The target is an SH3 domain-containing protein from Bacillaceae, possibly just one domain of it.

Target sequence: MANSSRKATVRNKEVCTYARPSKKAIIVKHYDKGVQLTVYPIIKGWYELRPVDVDGIMNTEFIEESEIKFN

Starting nanobody, numbered sequentially along the chain: EVQLVESGGGTVQPGGSLRLSCEVSGTFSDEFVAGWDRQAPGKQRELVATIFNDGRTKYADSVKGRFAISRDKDKNTVYLEMNNLKPEDTAVYYCDVVVEDLWTGRWVHSWGQGTQVTVSS

Folding the sequences together gives this model.
């Protein structure tokens, strides 16, 4: 189950991504409700973002399933 | 229950190298995410490196090109090779894992107690 990506939308306000798939981890970034994301499954209840940025910086970001709605 | 023991810290001169080890014990799944964080006195804890079960690695910008994370699945050990160390690398380094505890069936996030790295100029 699945290295395939899925499209999702941030469903709640004040949503954070984390450096590990855990709310105990360092917060990486904040996202506004309605933002479109591409997510990959990682563990039960958590999805990985694999951001592509202009500088090739590879940041680790994880978002809890409850904070997103699949498109 | 999952426990982590870090080792390999110490005092080195600028430009030196250290290899940190993190031995993970317990009964847990083959799939996990592991990494290293660090915290210097008076500063916020900072992400250093991440390693995924599939072998992908990611690094903080401040250590990219100087540090290398790896693991040995047979020994359940995660390593951080630190090269060209600088005074700003001085911190307590913490290993962490997110694994499924096979006894309980729950995903847990655990840290070790930390190992001190001091780079004195």

All structures and binding outcomes here are computer predictions rather than measurements.

## His109Leu

The nanobody's His109, in CDR3, packed against the target's Arg20, Ser22 and Ala25 and hydrogen-bonded to Ser22. Replacing it with leucine was computed to be neutral, so the starting design remained the incumbent, the best so far. Leucine kept that packing and added the target's Lys24, perhaps offsetting the lost hydrogen bond.

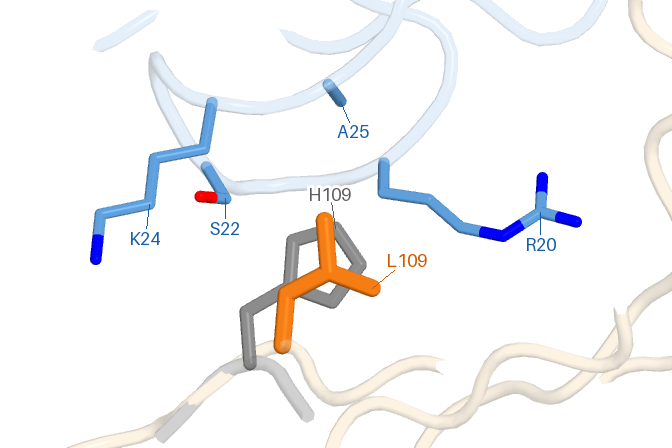
His109Leu beside target Arg20, Ser22, Lys24 and Ala25, with the old side chain gray, the new one orange and target residues blue. These views use one predicted model apiece and draw its polar contacts as dashes; the text counts only contacts that most of the models share.

## Arg56Tyr

In CDR2, Arg56 formed a salt bridge with the target's Glu48 while lying near its positively charged Arg50. Tyrosine here was computed to be unfavorable. The variant had no reliable binding pose, suggesting that the salt bridge outweighed any repulsion from Arg50.

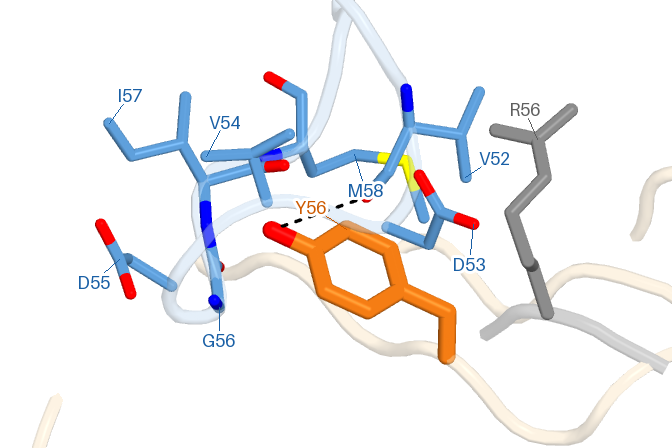
Arg56Tyr with the target stretch from Val52 to Met58.

## Tyr59Arg

Tyr59, also in CDR2, had no consistent contact with the target. Its mutation to arginine was computed to make little difference, and the incumbent stayed. The arginine only grazed target Gly56, Ile57 and Met58, probably too lightly to matter.

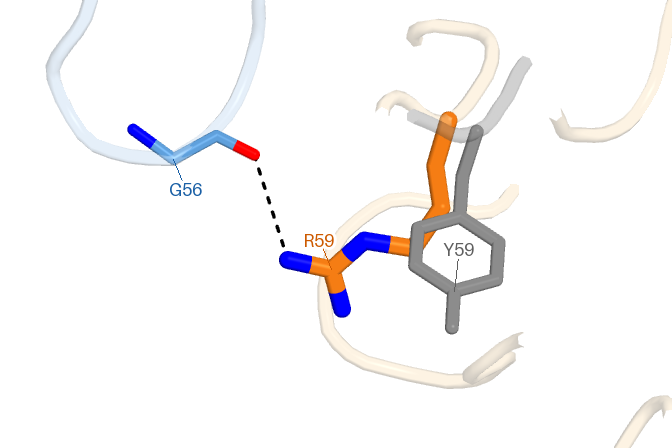
Tyr59Arg near target Gly56.

## Arg56Thr

This variant put a small, polar threonine in place of the CDR2 arginine paired with target Glu48. The change was computed to be unfavorable, and the pose became uncertain. Threonine is short and uncharged, so it presumably could not replace the salt bridge.

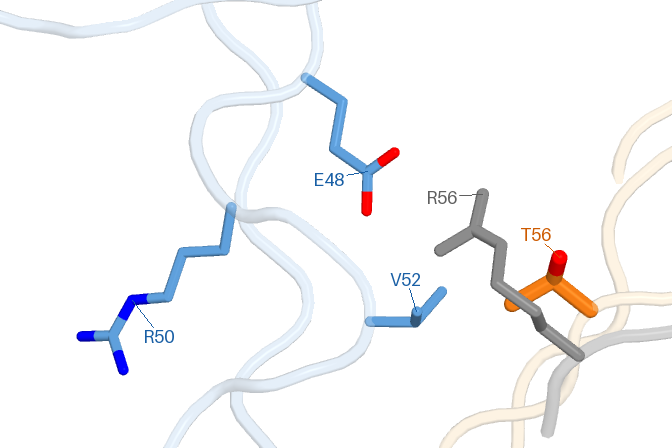
Arg56Thr with target Glu48, Arg50 and Val52.

## Val33Thr

Val33 in CDR1 rested against the target's Pro21 and Ile42. Threonine, nearly identical in shape, was computed to be unfavorable and gave no dependable pose. It swaps a methyl for a hydroxyl, which likely suited these nonpolar neighbors poorly.

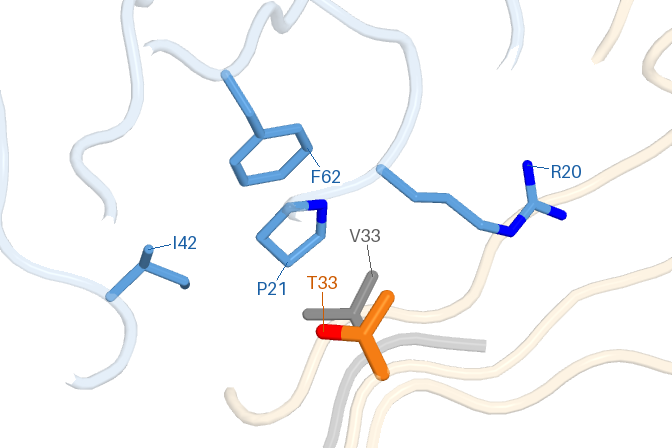
Val33Thr among target Arg20, Pro21, Ile42 and Phe62.

## His109Thr

Threonine next replaced His109, the CDR3 residue lying against target Arg20, Ser22 and Ala25. This mutation was computed to be unfavorable, with no settled pose. Since leucine had been tolerated, enough bulk to pack may matter more here than hydrogen bonding.

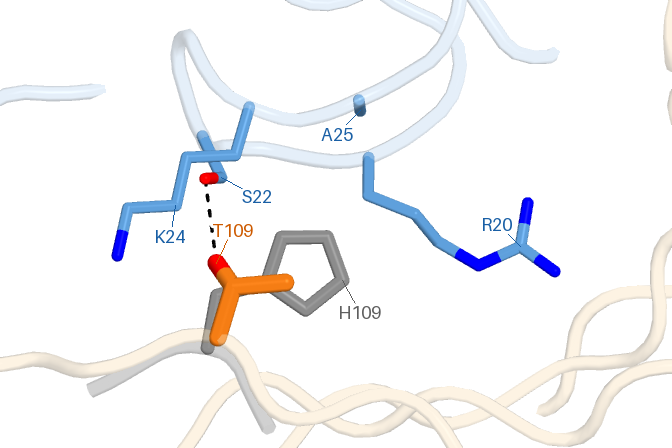
His109Thr with target Arg20, Ser22, Lys24 and Ala25.

## Phe32Tyr

Phe32 in CDR1 made no lasting target contact. Adding a hydroxyl to make tyrosine was computed to be favorable, and this variant became the incumbent. Tyr32 packed against target Pro21, Ile42, Ile43 and Phe62. Elsewhere on the nanobody, His109 gained a backbone hydrogen bond with target Lys24, while Val33 let go of Pro21. Fuller coverage of the hydrophobic patch may explain the gain.

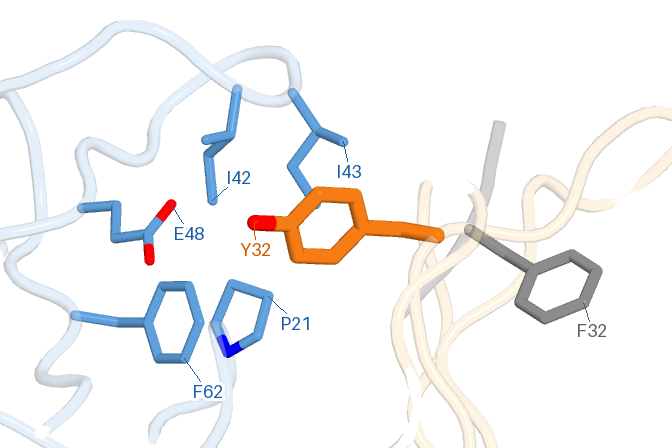
Phe32Tyr with target Pro21, Ile42, Ile43, Glu48 and Phe62.

## Val98Tyr

Val98 in CDR3 sat against the target's Arg20 and Pro21. Tyrosine in its place was computed to be strongly unfavorable. No convincing pose emerged, plausibly because the ring was too large for the space valine had filled.

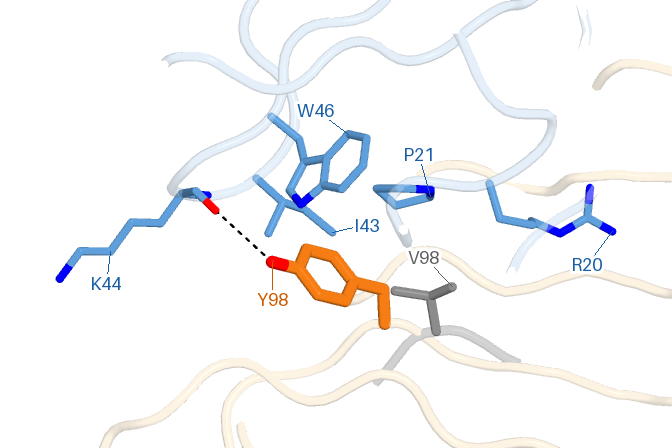
Val98Tyr with target Arg20, Pro21, Ile43, Lys44 and Trp46.

## Val99Ala

The neighboring CDR3 residue, Val99, had no regular contact with the target. Trimming it to alanine was computed to be unfavorable. Ala99 made no steady contact either, but the nanobody's Tyr32 lost target Pro21, Ile42 and Ile43, while Val33, Phe52 and Asp96 gained some packing. An indirect effect on loop shape is possible, though the contacts leave the cause unclear.

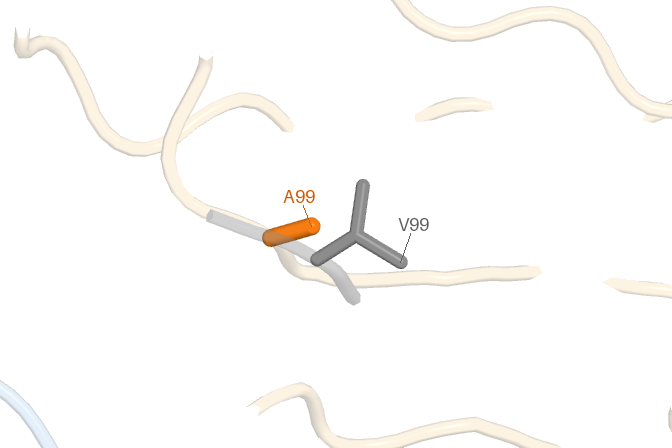
Val99Ala, with no target residue close enough to be drawn.

## Phe52Val

In the incumbent, Phe52 of CDR2 packed against target Thr60 and Phe62. Shrinking it to valine was computed to be strongly favorable, giving a new incumbent that also carried Tyr32. Valine kept the same partners, and the nanobody's Val33 now packed against target Pro21, Ile42 and Phe62, while Tyr32 withdrew from Pro21, Ile42 and Ile43. The compact side chain probably let the surfaces fit together more closely.

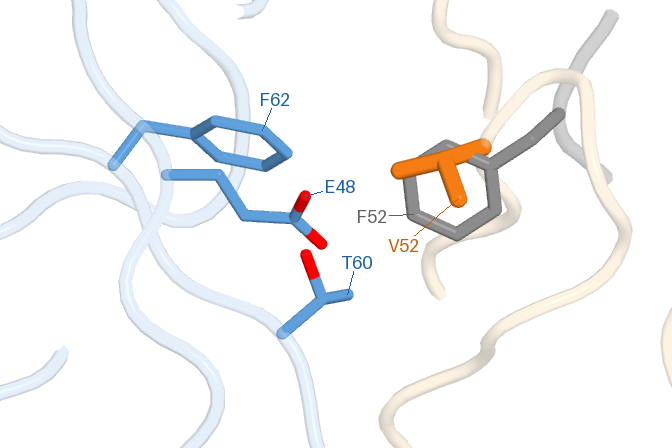
Phe52Val with target Glu48, Thr60 and Phe62.

## Gly35Leu

Gly35, at the end of CDR1, only brushed the target's Arg20. Introducing leucine was computed to be highly unfavorable and left no trustworthy pose. Glycine's lack of a side chain may be what makes room for Arg20.

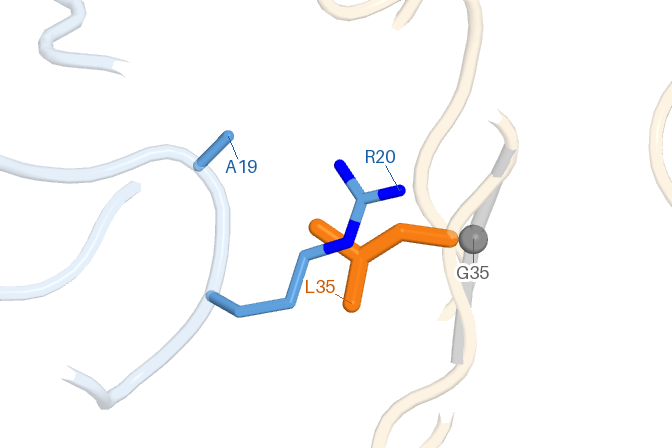
Gly35Leu laid onto the earlier design's pose, with target Ala19 and Arg20.

## Asp96Thr

Asp96 in CDR3 packed against target Arg20 and formed a salt bridge with it. Mutation to threonine was computed to be strongly unfavorable. The pose was no longer well defined, consistent with Arg20 needing this negative charge beside it.

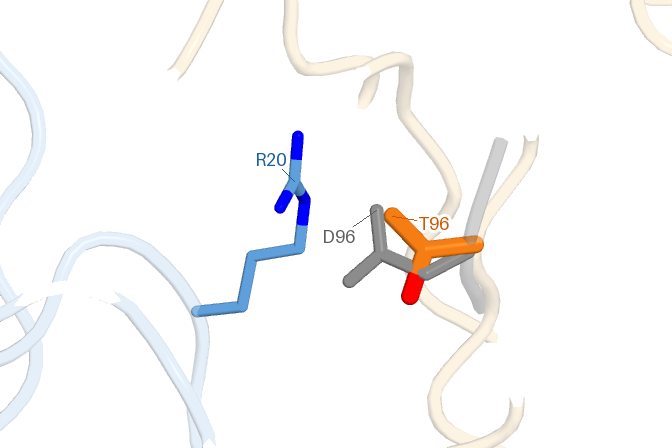
Asp96Thr next to target Arg20.

## Gly35Asp

Here Gly35, the CDR1 residue just within reach of target Arg20, became aspartate. This was computed to be very unfavorable, with no reliable pose. Even a charge complementary to arginine fared badly, so together with leucine the result suggested a lack of space or a backbone that needs glycine.

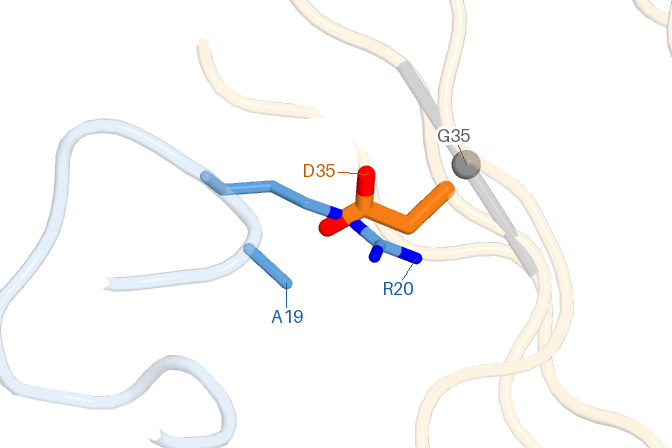
Gly35Asp laid onto the earlier design's pose, with target Ala19 and Arg20.

## Arg56Lys

In the current incumbent, Arg56 bridged to target Glu48 and also packed against Arg50, Met58, Asn59 and Thr60. Lysine, which keeps the positive charge, was computed to be strongly unfavorable. It still touched Arg50 and Met58 but lost the salt bridge, and the nanobody's Val52 lost target Thr60. Charge alone was apparently insufficient without arginine's reach and broad, flat tip.

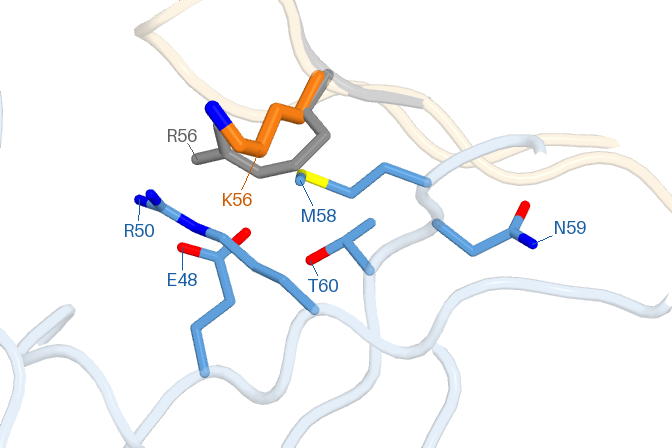
Arg56Lys with target Glu48, Arg50, Met58, Asn59 and Thr60.

## Arg56Phe

Phenylalanine offered a nonpolar ring in place of Arg56, with its salt bridge to target Glu48 and its surrounding packing. The variant was computed to be highly unfavorable. The ring met only target Arg50 and Met58, which seemingly could not make up for leaving Glu48 unpaired.

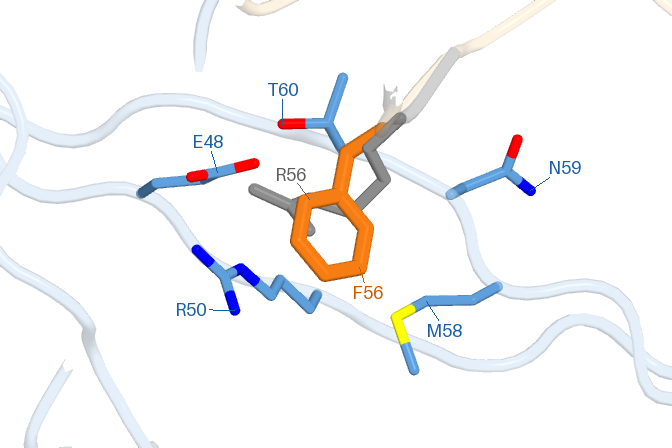
Arg56Phe with target Glu48, Arg50, Met58, Asn59 and Thr60.

## Trp107Phe

Trp107 in CDR3 leaned on the target's Ile43. Phenylalanine there was computed to be neutral, and the incumbent kept its tryptophan. The smaller ring still reached Ile43, suggesting that either aromatic could supply this contact.

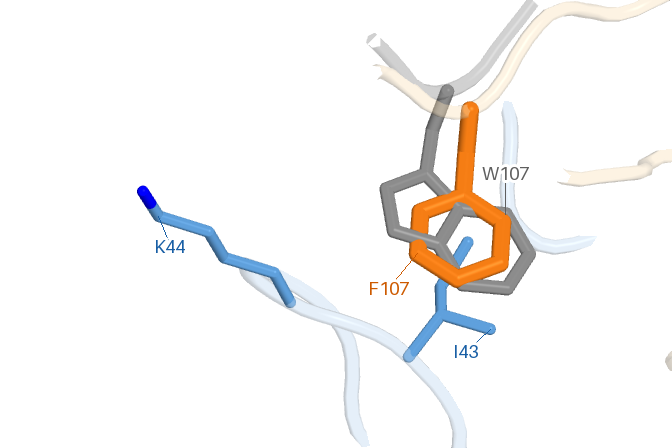
Trp107Phe near target Ile43 and Lys44.

## Val52Leu

The nanobody's Val52, packed against target Thr60 and Phe62, was lengthened to leucine. This mutation was computed to be strongly unfavorable. Leucine held only Phe62, the nanobody's Val33 lost target Ile42 and Phe62, and its Leu47 lost Ile26. A new hydrogen bond from the nanobody's Asn53 to the backbone of target Ile42 did not compensate. Like phenylalanine, leucine may have been too bulky for a close fit.

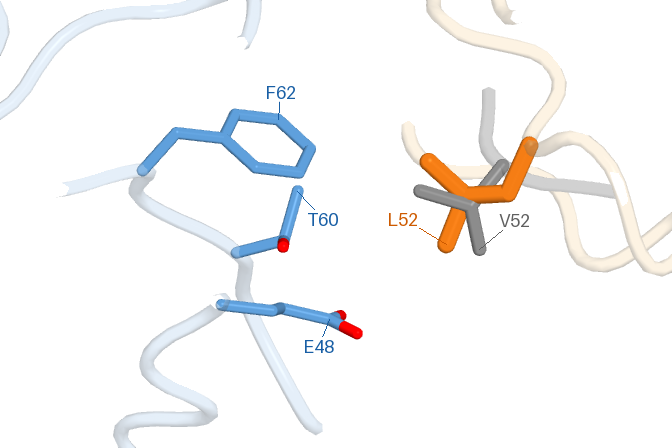
Val52Leu with target Glu48, Thr60 and Phe62.

## Arg56Gln

Glutamine, polar but uncharged, replaced Arg56, the CDR2 partner of target Glu48. The substitution was computed to be very unfavorable. Gln56 only skimmed target Arg50 and Met58, and although the nanobody's Lys58 took over the salt bridge to Glu48, its Val33, Leu47 and Thr50 all lost contacts. Arginine thus seemed to position the wider interface as well as pair a charge.

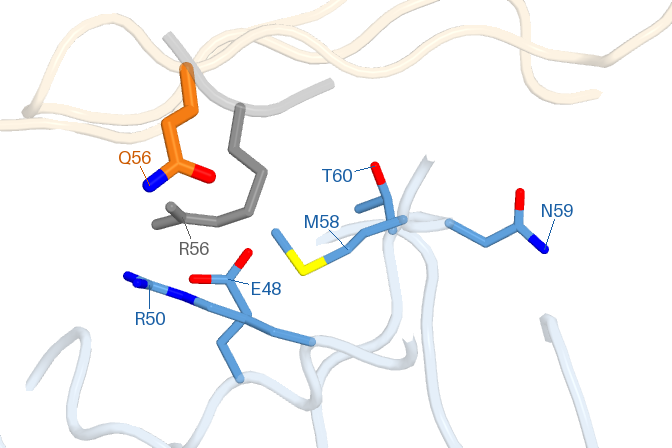
Arg56Gln with target Glu48, Arg50, Met58, Asn59 and Thr60.

## Thr57Pro

Thr57 in CDR2 lightly touched target Met58, Asn59 and Thr60. Proline was computed to be unfavorable and was not kept. It still grazed Met58 and Asn59, a contact change too small to explain much. Its rigid backbone may have disturbed the neighboring Arg56.

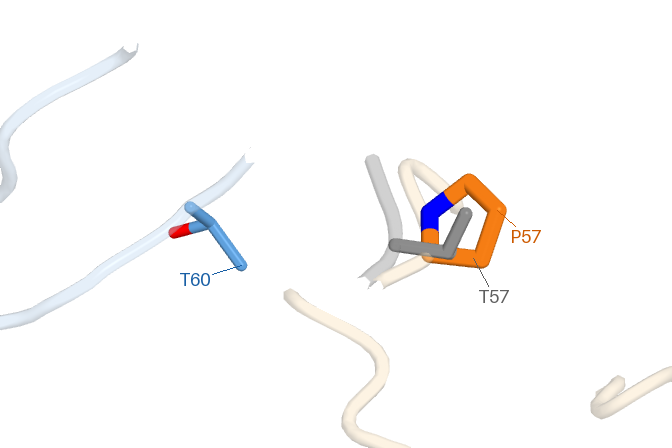
Thr57Pro near target Thr60.

## What the predictions favor

The best design carried Phe32Tyr and Phe52Val. It had a confidently modelled interface, and its predicted binding was far better than that of the starting nanobody.

Final sequence: EVQLVESGGGTVQPGGSLRLSCEVSGTFSDEYVAGWDRQAPGKQRELVATIVNDGRTKYADSVKGRFAISRDKDKNTVYLEMNNLKPEDTAVYYCDVVVEDLWTGRWVHSWGQGTQVTVSS

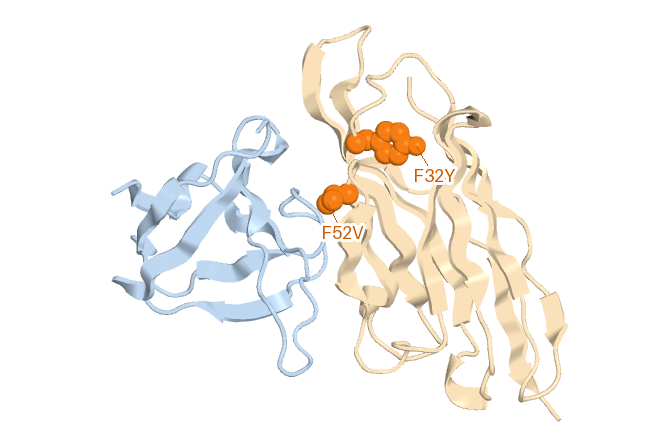
The whole final complex, with the target pale blue, the nanobody pale orange and side chains that differ from the start as orange spheres.

The predictions favored a snug, acidic pocket for the target's Arg20. The nanobody's Asp37 and Asp96 supplied salt bridges, while Trp36, Ala49 and Thr50 supplied hydrogen bonds, though of these only Asp96 was mutated. Alongside them, Gly35 and Val98 appeared to need to stay small.

The target's Pro21, Ile42, Thr60 and Phe62 were best matched by compact nonpolar side chains, with valine at nanobody positions 33 and 52. Tyrosine at 32 helped when introduced, although it had no steady contact in the final design. Near target Glu48, nanobody position 56 favored arginine over every alternative tried, including lysine.

The nanobody had more freedom elsewhere, accepting tryptophan or phenylalanine at 107, histidine or leucine at 109, and tyrosine or arginine at 59. The predictions argued against crowding target Arg20 or removing its Asp96 partner, and against giving the nanobody a hydroxyl at 33, extra bulk at 52, proline at 57, or smaller side chains at 99 and 109.